# Tuning a minibinder against a HEPN domain

A site rich in arginine and glutamate poses an awkward chemical problem. Its charged groups are already comfortable in water, so a binder has to offer them suitable partners while also fitting against the nonpolar surface between them. Here that site is a largely helical face of the SAV-6107-like HEPN domain-containing protein from Actinomycetota, and the binder is a 72-residue minibinder. All structures and binding effects described here are computed predictions, not experimental findings.

Target sequence: MTTGNAIETKVVVDAHRLLDQAIRIADDGDLVADRAERYRLYYLAALRTAGAALAVLESRRRAPRGQRNAWVRLGAQGSTAPESGVERFADFFAAHSVVRQRIETGLVHDVEQAAVARLRVGLTDFIATTESILADYEQGKASSESRTA

Starting binder: SEARRQIRELERRFRRVKRSRDPEAVEEGLVAIFLGALDLQDNYPPDDEATEMLEELRRAVKAFRRRQRRRQ

Predicted starting complex, target first:
Amino acid sequence: MTTGNAIETKVVVDAHRLLDQAIRIADDGDLVADRAERYRLYYLAALRTAGAALAVLESRRRAPRGQRNAWVRLGAQGSTAPESGVERFADFFAAHSVVRQRIETGLVHDVEQAAVARLRVGLTDFIATTESILADYEQGKASSESRTA
Amino acid sequence: SEARRQIRELERRFRRVKRSRDPEAVEEGLVAIFLGALDLQDNYPPDDEATEMLEELRRAVKAFRRRQRRRQ
């Protein structure tokens, strides 16, 4: 019997592509000595990871009206579907977006190694959570009670 | 798309700022455009074209800003 259209192939392809990009950007960041550039790369990897998570999550639940910010959208998904585990990442990375802006504009010259390390640990956890979300989507697990196509 | 429209608006503003003869106004404009581009990065992570456009704009603004500072 077929996989039917319970899952959208484009969602799976896009999410995998974005996760692959996130992992590559993170690996590139691991090789960079400059702390500000490492911070920037880890944050960009987090955005790719958010794109993958949102591709899956928003295929089933529309984003809030008028909202575009990835972290706000991710937070809404986490509040509505707590089993996804993404709400804490939305809060975490939204805070880092502000710090990233200050670093990139030159308002902050010193980037603490601990801050870079905390961002990298959060990124690792977020990638793993998003991989689980995608794996569950591919297997149709989310449709067992809530239904599906 | 809305993302590409907003990016093109930032690109138009960048072209205008580059023509200004007031160095202080140029720096202020470049920072504002840069911050706008960073804000848009948070808005459209699934859109590959918008992402590429934003990275190109960010790099161009940063490079121009660096050239302007060397003239000081």

At the start, F34, L35 and L38 on binder helix 2 lie against a target patch formed by R100, Q101, E104 and T105. Binder D42 pairs with target R100, while the following loop and helix 3 add further contacts. Each trial modifies the baseline, meaning the best design so far, and is judged against it.

## Trial 1: D48Y/R58E

D48Y/R58E is predicted to make the binder much looser than the baseline. Both positions are on helix 3, where D48 forms a salt bridge with target R17, and R58 pairs with target E104 while lying against the like-charged target R40. The variant cannot be placed reliably, so its contacts are unknown. A glutamate at 58 might repel E104, or the tyrosine might fit poorly, but the effects are not separated. Neither substitution is kept.

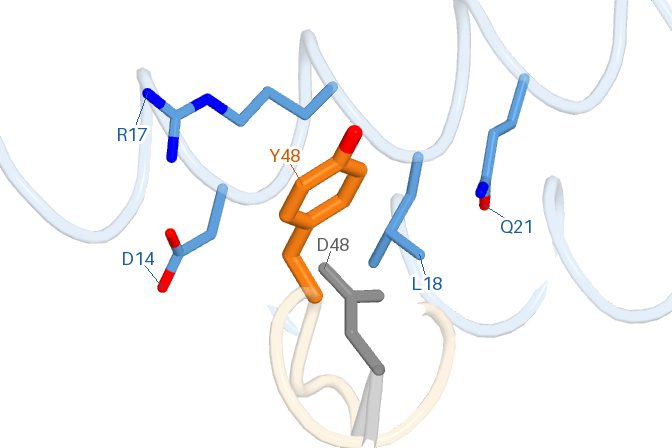
D48Y beside target D14, R17, L18 and Q21, with the old side chain in gray, the new one in orange and target residues in blue. The close-ups each come from a single predicted structure, whose polar contacts are dashed; a bond that most other predictions lack is treated as absent in the text.

## Trial 2: R65L

According to the prediction, the R65L variant binds the target better than the baseline. On helix 3, R65 donates a hydrogen bond to the backbone of target T105, whereas leucine has no persistent target contact. The contacts therefore do not explain the gain, although removing a charge from this arginine-rich helix may ease internal repulsion. R65L joins the baseline.

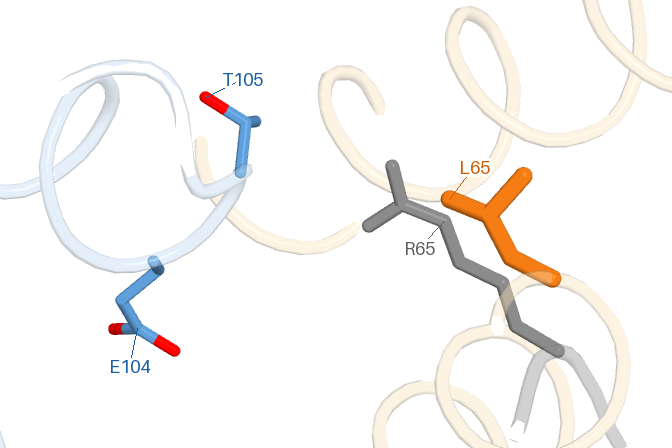
R65L beside target E104 and T105.

## Trial 3: E2D/F34W/L38V/R69K

Predicted binding after E2D/F34W/L38V/R69K is far worse than that of the baseline. Beforehand, E2 on helix 1 has no stable partner, and R69 on helix 3 only grazes target T105. Helix 2 is more involved: F34 rests on target E104 and T105, while L38 covers target Q101 and E104 and hydrogen-bonds through its backbone to target R100.

No dependable arrangement emerges for the variant. A bulkier tryptophan beside a shorter, beta-branched valine could spoil the fit of helix 2, though no single substitution can be blamed. All are discarded.

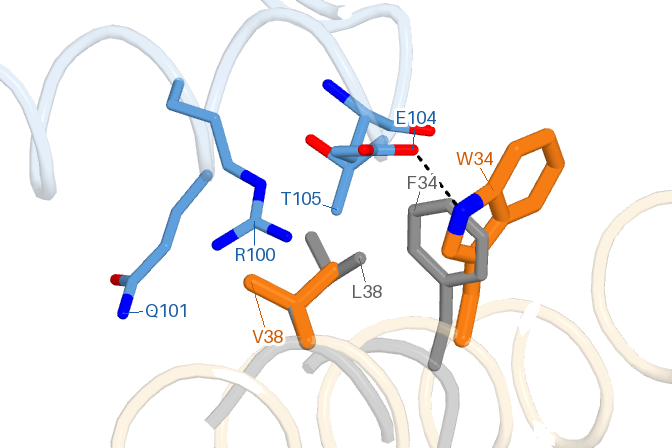
L38V and F34W beside target R100, Q101, E104 and T105.

## Trial 4: D39L/D42Y

After D39L/D42Y, the binder is expected to show a large loss in affinity. On helix 2, D39 hydrogen-bonds to target Q101. D42 forms a salt bridge with target R100, hydrogen bonds with target Y43 and S97, and a backbone-to-backbone bond with target A70. The variant has no trustworthy placement. Tyrosine is large and neutral, so loss of the compact carboxylate at 42 is a plausible cause. The baseline keeps both aspartates.

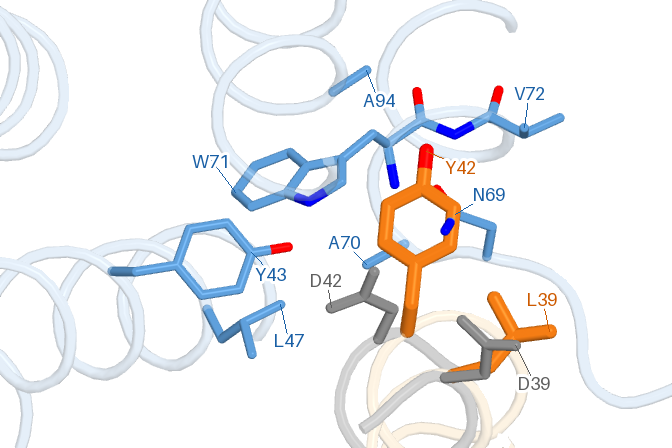
D42Y and D39L laid onto the earlier design's pose, near target Y43, L47, N69 and A70.

## Trial 5: F34L/N43S

F34L/N43S: a better binder, by prediction. Both substitutions shrink side chains on helix 2. L34 keeps the phenylalanine's contact with target T105 but not with E104, and S43 lies against target R68 as the asparagine does. R68 also gains a salt bridge with binder E2, plus a hydrogen bond and packing with binder Y44. Smaller side chains may let the binder settle around this arginine, but neither earns the credit alone. Both are carried forward.

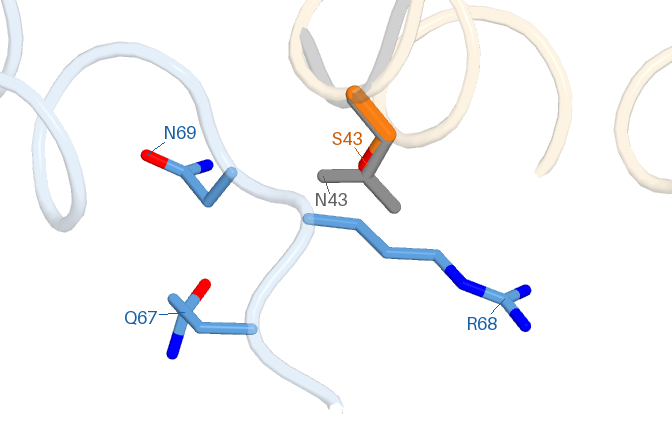
N43S beside target Q67, R68 and N69.

## Trial 6: L38N

With L38N, predicted affinity for the target falls sharply. The helix 2 leucine lies across target R100, Q101 and E104. Asparagine touches R100 and Q101 and hydrogen-bonds to R100, but leaves E104. Elsewhere, binder E2 and D39 lose their bonds to target R68 and Q101, and binder R58 approaches the like-charged R100.

Polar residues have carbon-rich stems that a leucine can cover, and in this baseline the new hydrogen bond apparently cannot repay the disturbed fit. L38 stays.

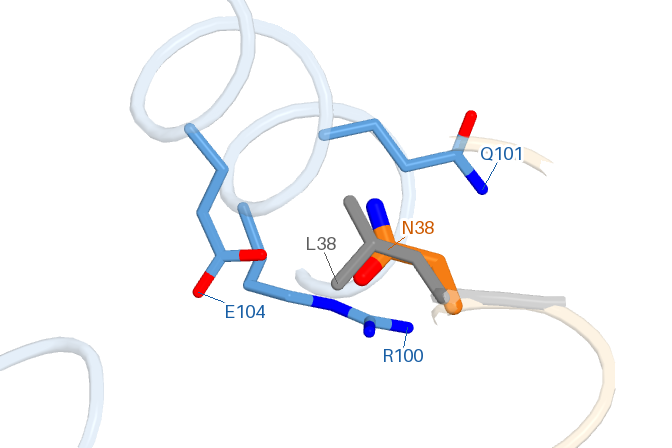
L38N beside target R100, Q101 and E104.

## Trial 7: L38A

L38A likely makes the modelled binder looser than the baseline. Alanine only brushes target R100 and gives up the leucine's packing on Q101 and E104. Binder P45 gains contact with target L18, but binder E2, D39 and D42 lose their bonds to target R68, Q101 and S97, respectively. Alanine suits a helix well, so lost packing is a likelier cause than a weakened helix 2. The baseline is unchanged.

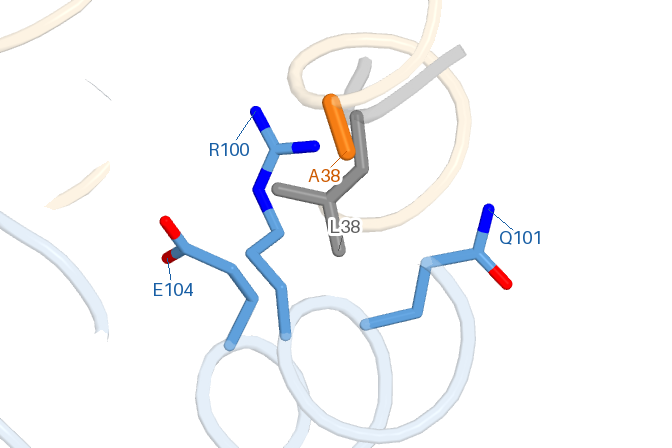
L38A beside target R100, Q101 and E104.

## Trial 8: L35I

According to the prediction, the L35I variant binds about as well as the baseline. L35 on helix 2 rests against target Q101 and T105, which isoleucine touches only lightly. This position seems to tolerate a change of nonpolar shape, but without a gain the substitution is not kept.

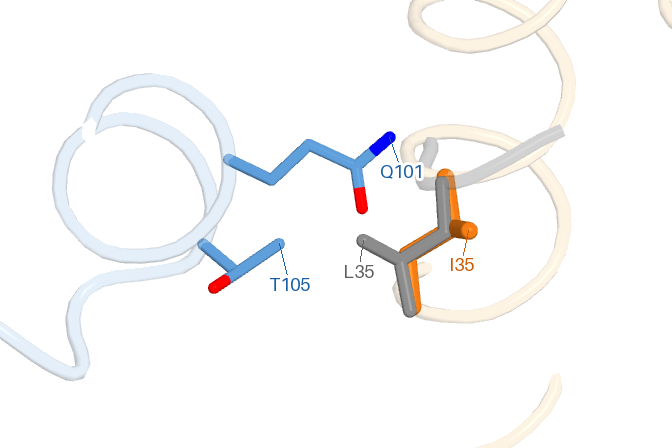
L35I beside target Q101 and T105.

## Trial 9: D48T

Computed binding after D48T is on par with that of the baseline. At the start of helix 3, the salt bridge to target R17 dwindles to a glancing contact. Binder S43 gains a backbone hydrogen bond to target R73 and binder P45 meets target G51, while binder Y44 stops packing against target R68. Either the salt bridge contributes little or these adjustments offset its loss. D48 remains.

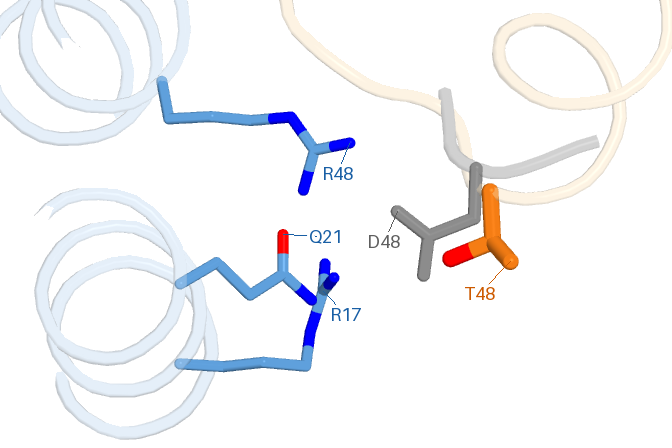
D48T beside target R17, Q21 and R48.

## Trial 10: L38T/S43Q

After L38T/S43Q, the binder is predicted to show a steep loss in affinity. On helix 2, Q43 keeps the serine's contact with target R68, while T38 touches target R100 and E104 but no longer Q101. Binder D39 loses its hydrogen bond to Q101, and binder D42 loses those to target Y43 and S97.

A short, beta-branched threonine may seat the helix less well, in line with the earlier replacements of L38, although the glutamine could also contribute. Neither is adopted.

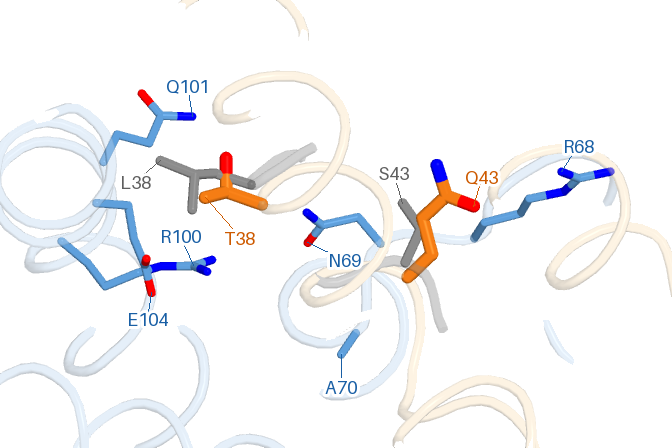
L38T and S43Q beside target R68, N69, A70, R100, Q101 and E104.

## Trial 11: D48L/K62L

D48L/K62L: a far worse binder in the prediction. Helix 3 gives up the salt bridges from D48 to target R17 and from K62 to target E104. L48 finds target L18, but L62 hardly reaches E104. On binder helix 2, hydrogen bonds to target Q101, Y43 and S97 also disappear.

Because D48T sheds the R17 bridge without evident cost, suspicion falls on losing K62 or on a shift caused by L48. The trial cannot distinguish these, and both substitutions are dropped.

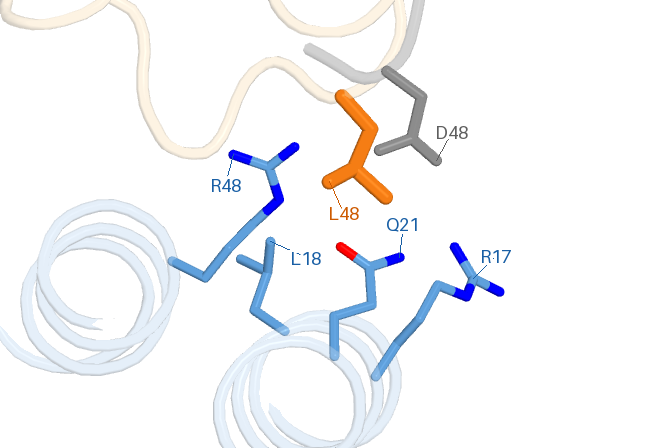
D48L beside target R17, L18, Q21 and R48.

## Trial 12: Q41H

With Q41H, affinity for the target is expected to decrease. The helix 2 glutamine hydrogen-bonds to target R100, whereas histidine leans on target L47. Binder E2 and D39 also lose their links to target R68 and Q101. The rigid ring may be less able than an amide to find a polar partner here. Q41 is retained.

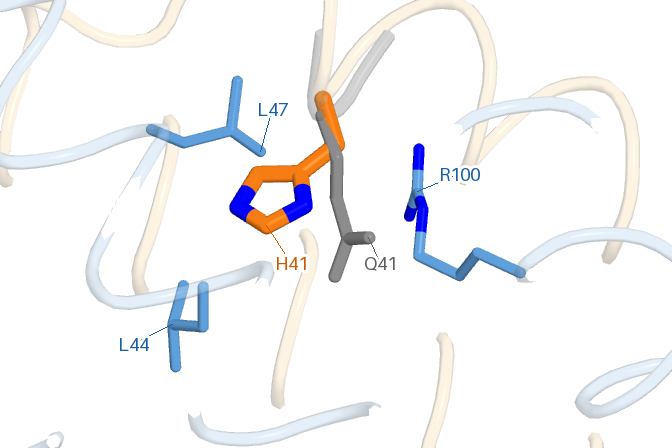
Q41H beside target L44, L47 and R100.

## Trial 13: D39S

D39S likely leaves the modelled binder neither tighter nor looser than the baseline. The hydrogen bond from this helix 2 position to target Q101 disappears, and serine makes no lasting contact in its place. That bond also vanishes in several weaker variants, but this isolated test suggests its loss alone does not explain them. The baseline keeps D39.

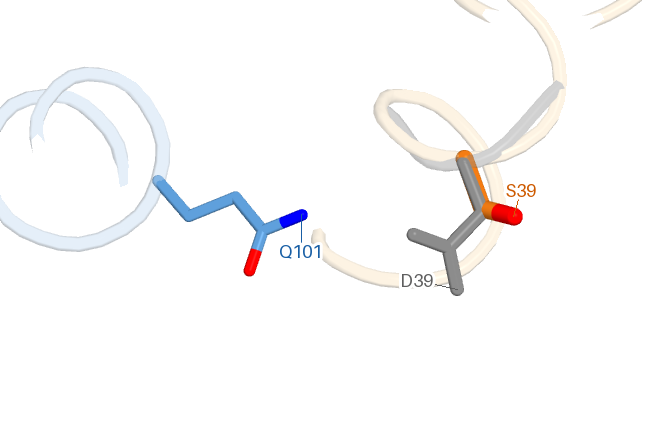
D39S beside target Q101.

## Trial 14: S43G

According to the prediction, the S43G variant binds much as the baseline does. At the end of helix 2, serine's packing against target R68 gives way to a backbone hydrogen bond with target R73. Binder Q41 gains contact with target L47, while binder E55 loses its salt bridge to target R40. The serine side chain appears dispensable, perhaps because the backbone can engage the target itself. Glycine is not adopted.

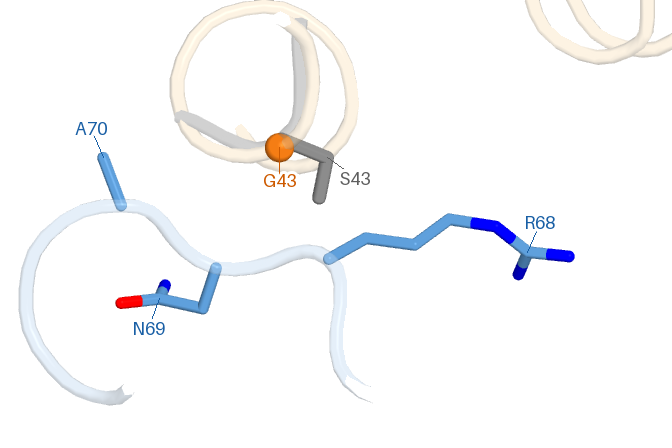
S43G beside target R68, N69 and A70.

## Trial 15: R58M

Predicted binding after R58M is level with that of the baseline. On helix 3, R58 is attracted to target E104 but pressed against the positive target R40. Methionine removes both interactions and merely skims E104, while binder E55 switches from target R40 to target R48. The lost attraction and the relieved repulsion may roughly cancel. R58 stays.

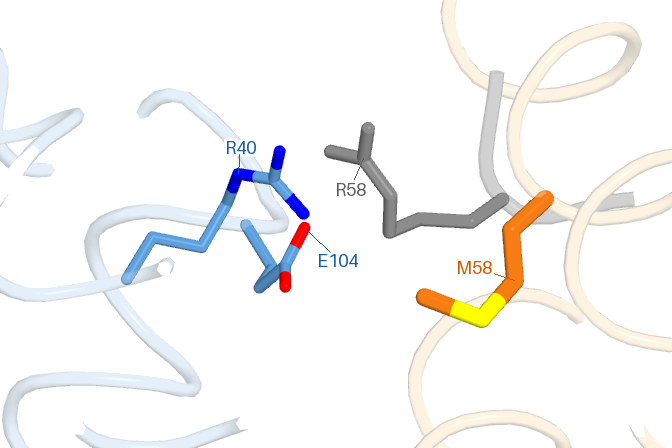
R58M beside target R40 and E104.

## Trial 16: P46F/D48E

After P46F/D48E, the binder is expected to roughly match the baseline in affinity. Loop residue P46 packs against target L18, whereas phenylalanine only grazes L18 and target R73. E48 preserves the salt bridge to target R17 and reaches further to hydrogen-bond with target Q21. Binder P45 and T51 gain packing, and binder Y44 loses its packing on target R68. These exchanges bring no evident net benefit, and neither substitution is kept.

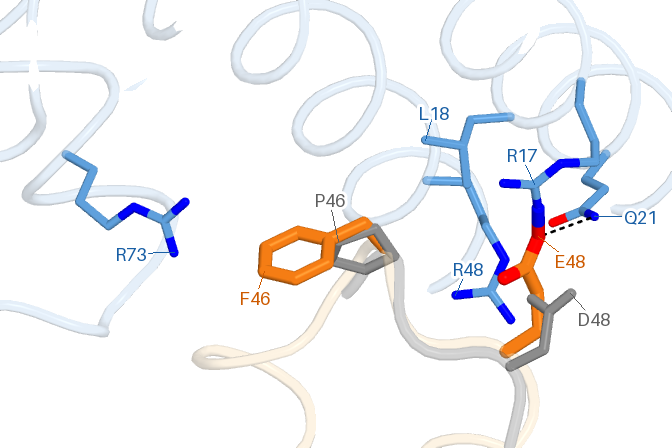
D48E and P46F beside target R17, L18, Q21, R48 and R73.

## Trial 17: L38N/Q41N/P45S/Q72M

L38N/Q41N/P45S/Q72M: a better binder, as computed. On helix 2, N38 keeps contact with target R100 and E104 but leaves Q101. N41 trades the glutamine's bond to R100 for a hydrogen bond to target R48 and packing on target L44. In the loop, P45 only brushes target L47 and A70, while S45 rests on target L18. Terminal position 72 has no consistent contact before or after.

The changes spread: binder S43, D48 and T51 gain bonds to target R73, R24 and Q21, respectively, while binder E2, D39 and D42 lose those to target R68, Q101 and Y43.

L38N is strongly unfavorable alone, so its effect seems to depend on its companions. A shorter amide at 41 and a more flexible loop may allow a seating that accommodates it, though no one substitution can be credited. The whole set enters the baseline.

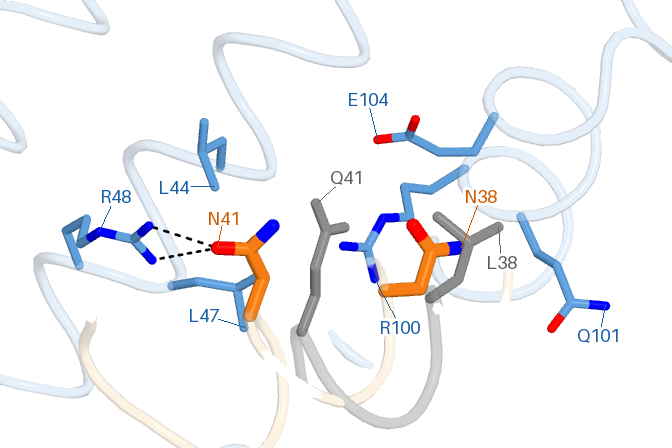
L38N and Q41N beside target L44, L47, R48, R100, Q101 and E104.

## Trial 18: L34V/N41Y/Y44F/E55R

With L34V/N41Y/Y44F/E55R, predicted affinity drops steeply. In the baseline, L34 and N41 on helix 2 engage target T105 and target L44 and R48, respectively. Loop residue Y44 lightly touches R48, and E55 on helix 3 pairs with target R40. The variant's position on the target is too uncertain to assign contacts. Arginine at 55 could repel R40, and tyrosine at 41 may be too large, but the causes remain entangled. None is carried forward.

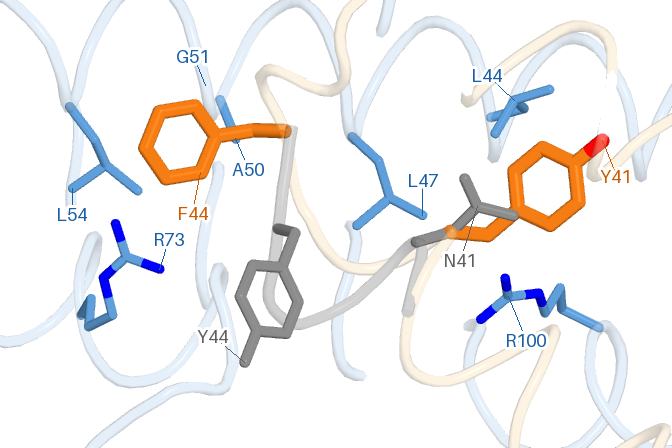
N41Y and Y44F laid onto the earlier design's pose, near target L44, L47, G51, R73 and R100.

## Trial 19: L34Q/N38I/N41Y/D42Y

L34Q/N38I/N41Y/D42Y is predicted to make the binder far looser than the baseline. With this face of helix 2 rewritten, the binder sits differently. Q34 loses target T105, I38 makes only faint contacts, and Y41 bonds to target R48 through its backbone while leaving target L44.

Y42 packs against target I25, L44, L47 and R48, but the aspartate's salt bridge to target R100 and backbone bond to target A70 are gone. The new packing apparently cannot replace the original arrangement. As in trial 4, D42Y is a suspect but is not tested alone. The baseline stands.

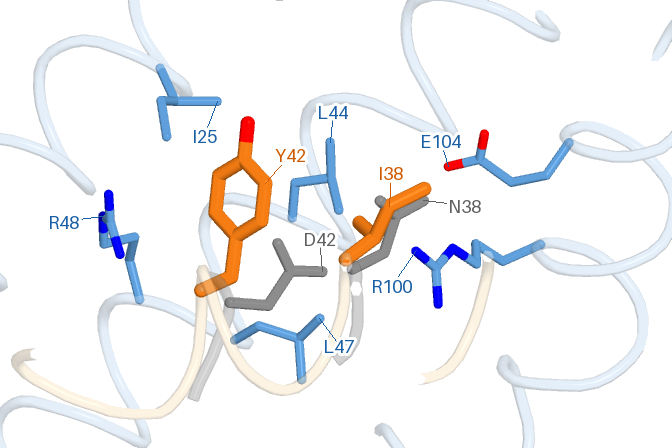
D42Y and N38I, with the old binder laid onto the new pose, near target I25, L44, L47, R48, R100 and E104.

## The resulting design and what the target wants

The best design comes from trial 17 and carries F34L/L38N/Q41N/N43S/P45S/R65L/Q72M. It is predicted to bind far better than the starting binder, and its interface is modelled with confidence.

Final binder: SEARRQIRELERRFRRVKRSRDPEAVEEGLVAILLGANDLNDSYSPDDEATEMLEELRRAVKAFLRRQRRRM

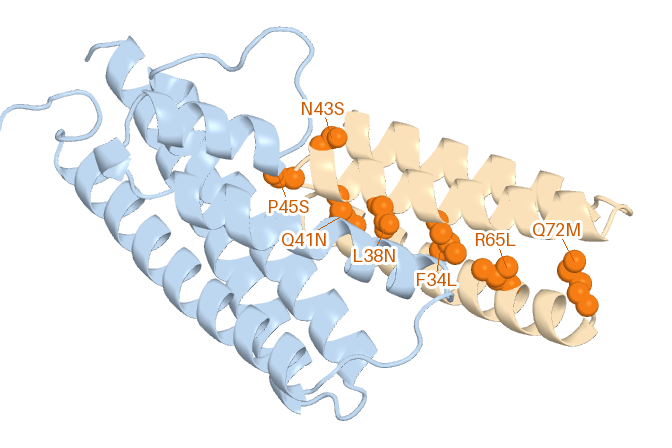
The whole final complex, with the target in pale blue, the binder in pale orange and side chains that differ from the start as orange spheres.

The predictions favor a binder helix 2 that runs from nonpolar to polar. Aliphatic V31, L34 and L35 cover target T105. Further along, a small amide at 41 meets target L44 and R48, aspartate at 42 holds target R100 and the A70 backbone, and a small residue at 43 lies by target R68 and R73. Binder position 38 packs against target R100 and E104. Leucine is preferred there in the earlier setting, and asparagine succeeds only alongside Q41N/P45S/Q72M.

Around this core, the favored design is mostly polar. Binder S45 rests on target L18, and binder T51 hydrogen-bonds to target Q21 and R48. Binder D48, E55 and R58 pair with target R24, R40 and E37, while binder K62 and R69 bond to the target backbone at I103, T105 and G106. Leucine is favored over arginine at binder position 65 despite lacking a stable contact. Positions 35, 39, 43, 48 and 58 each tolerate a substitution in the earlier setting.

The predictions argue against shortening L38 on its own or placing histidine at 41. They also disfavor combinations that put tyrosine at 41 or 42, reverse the charge at 55 or 58, or replace both D48 and K62 with leucine.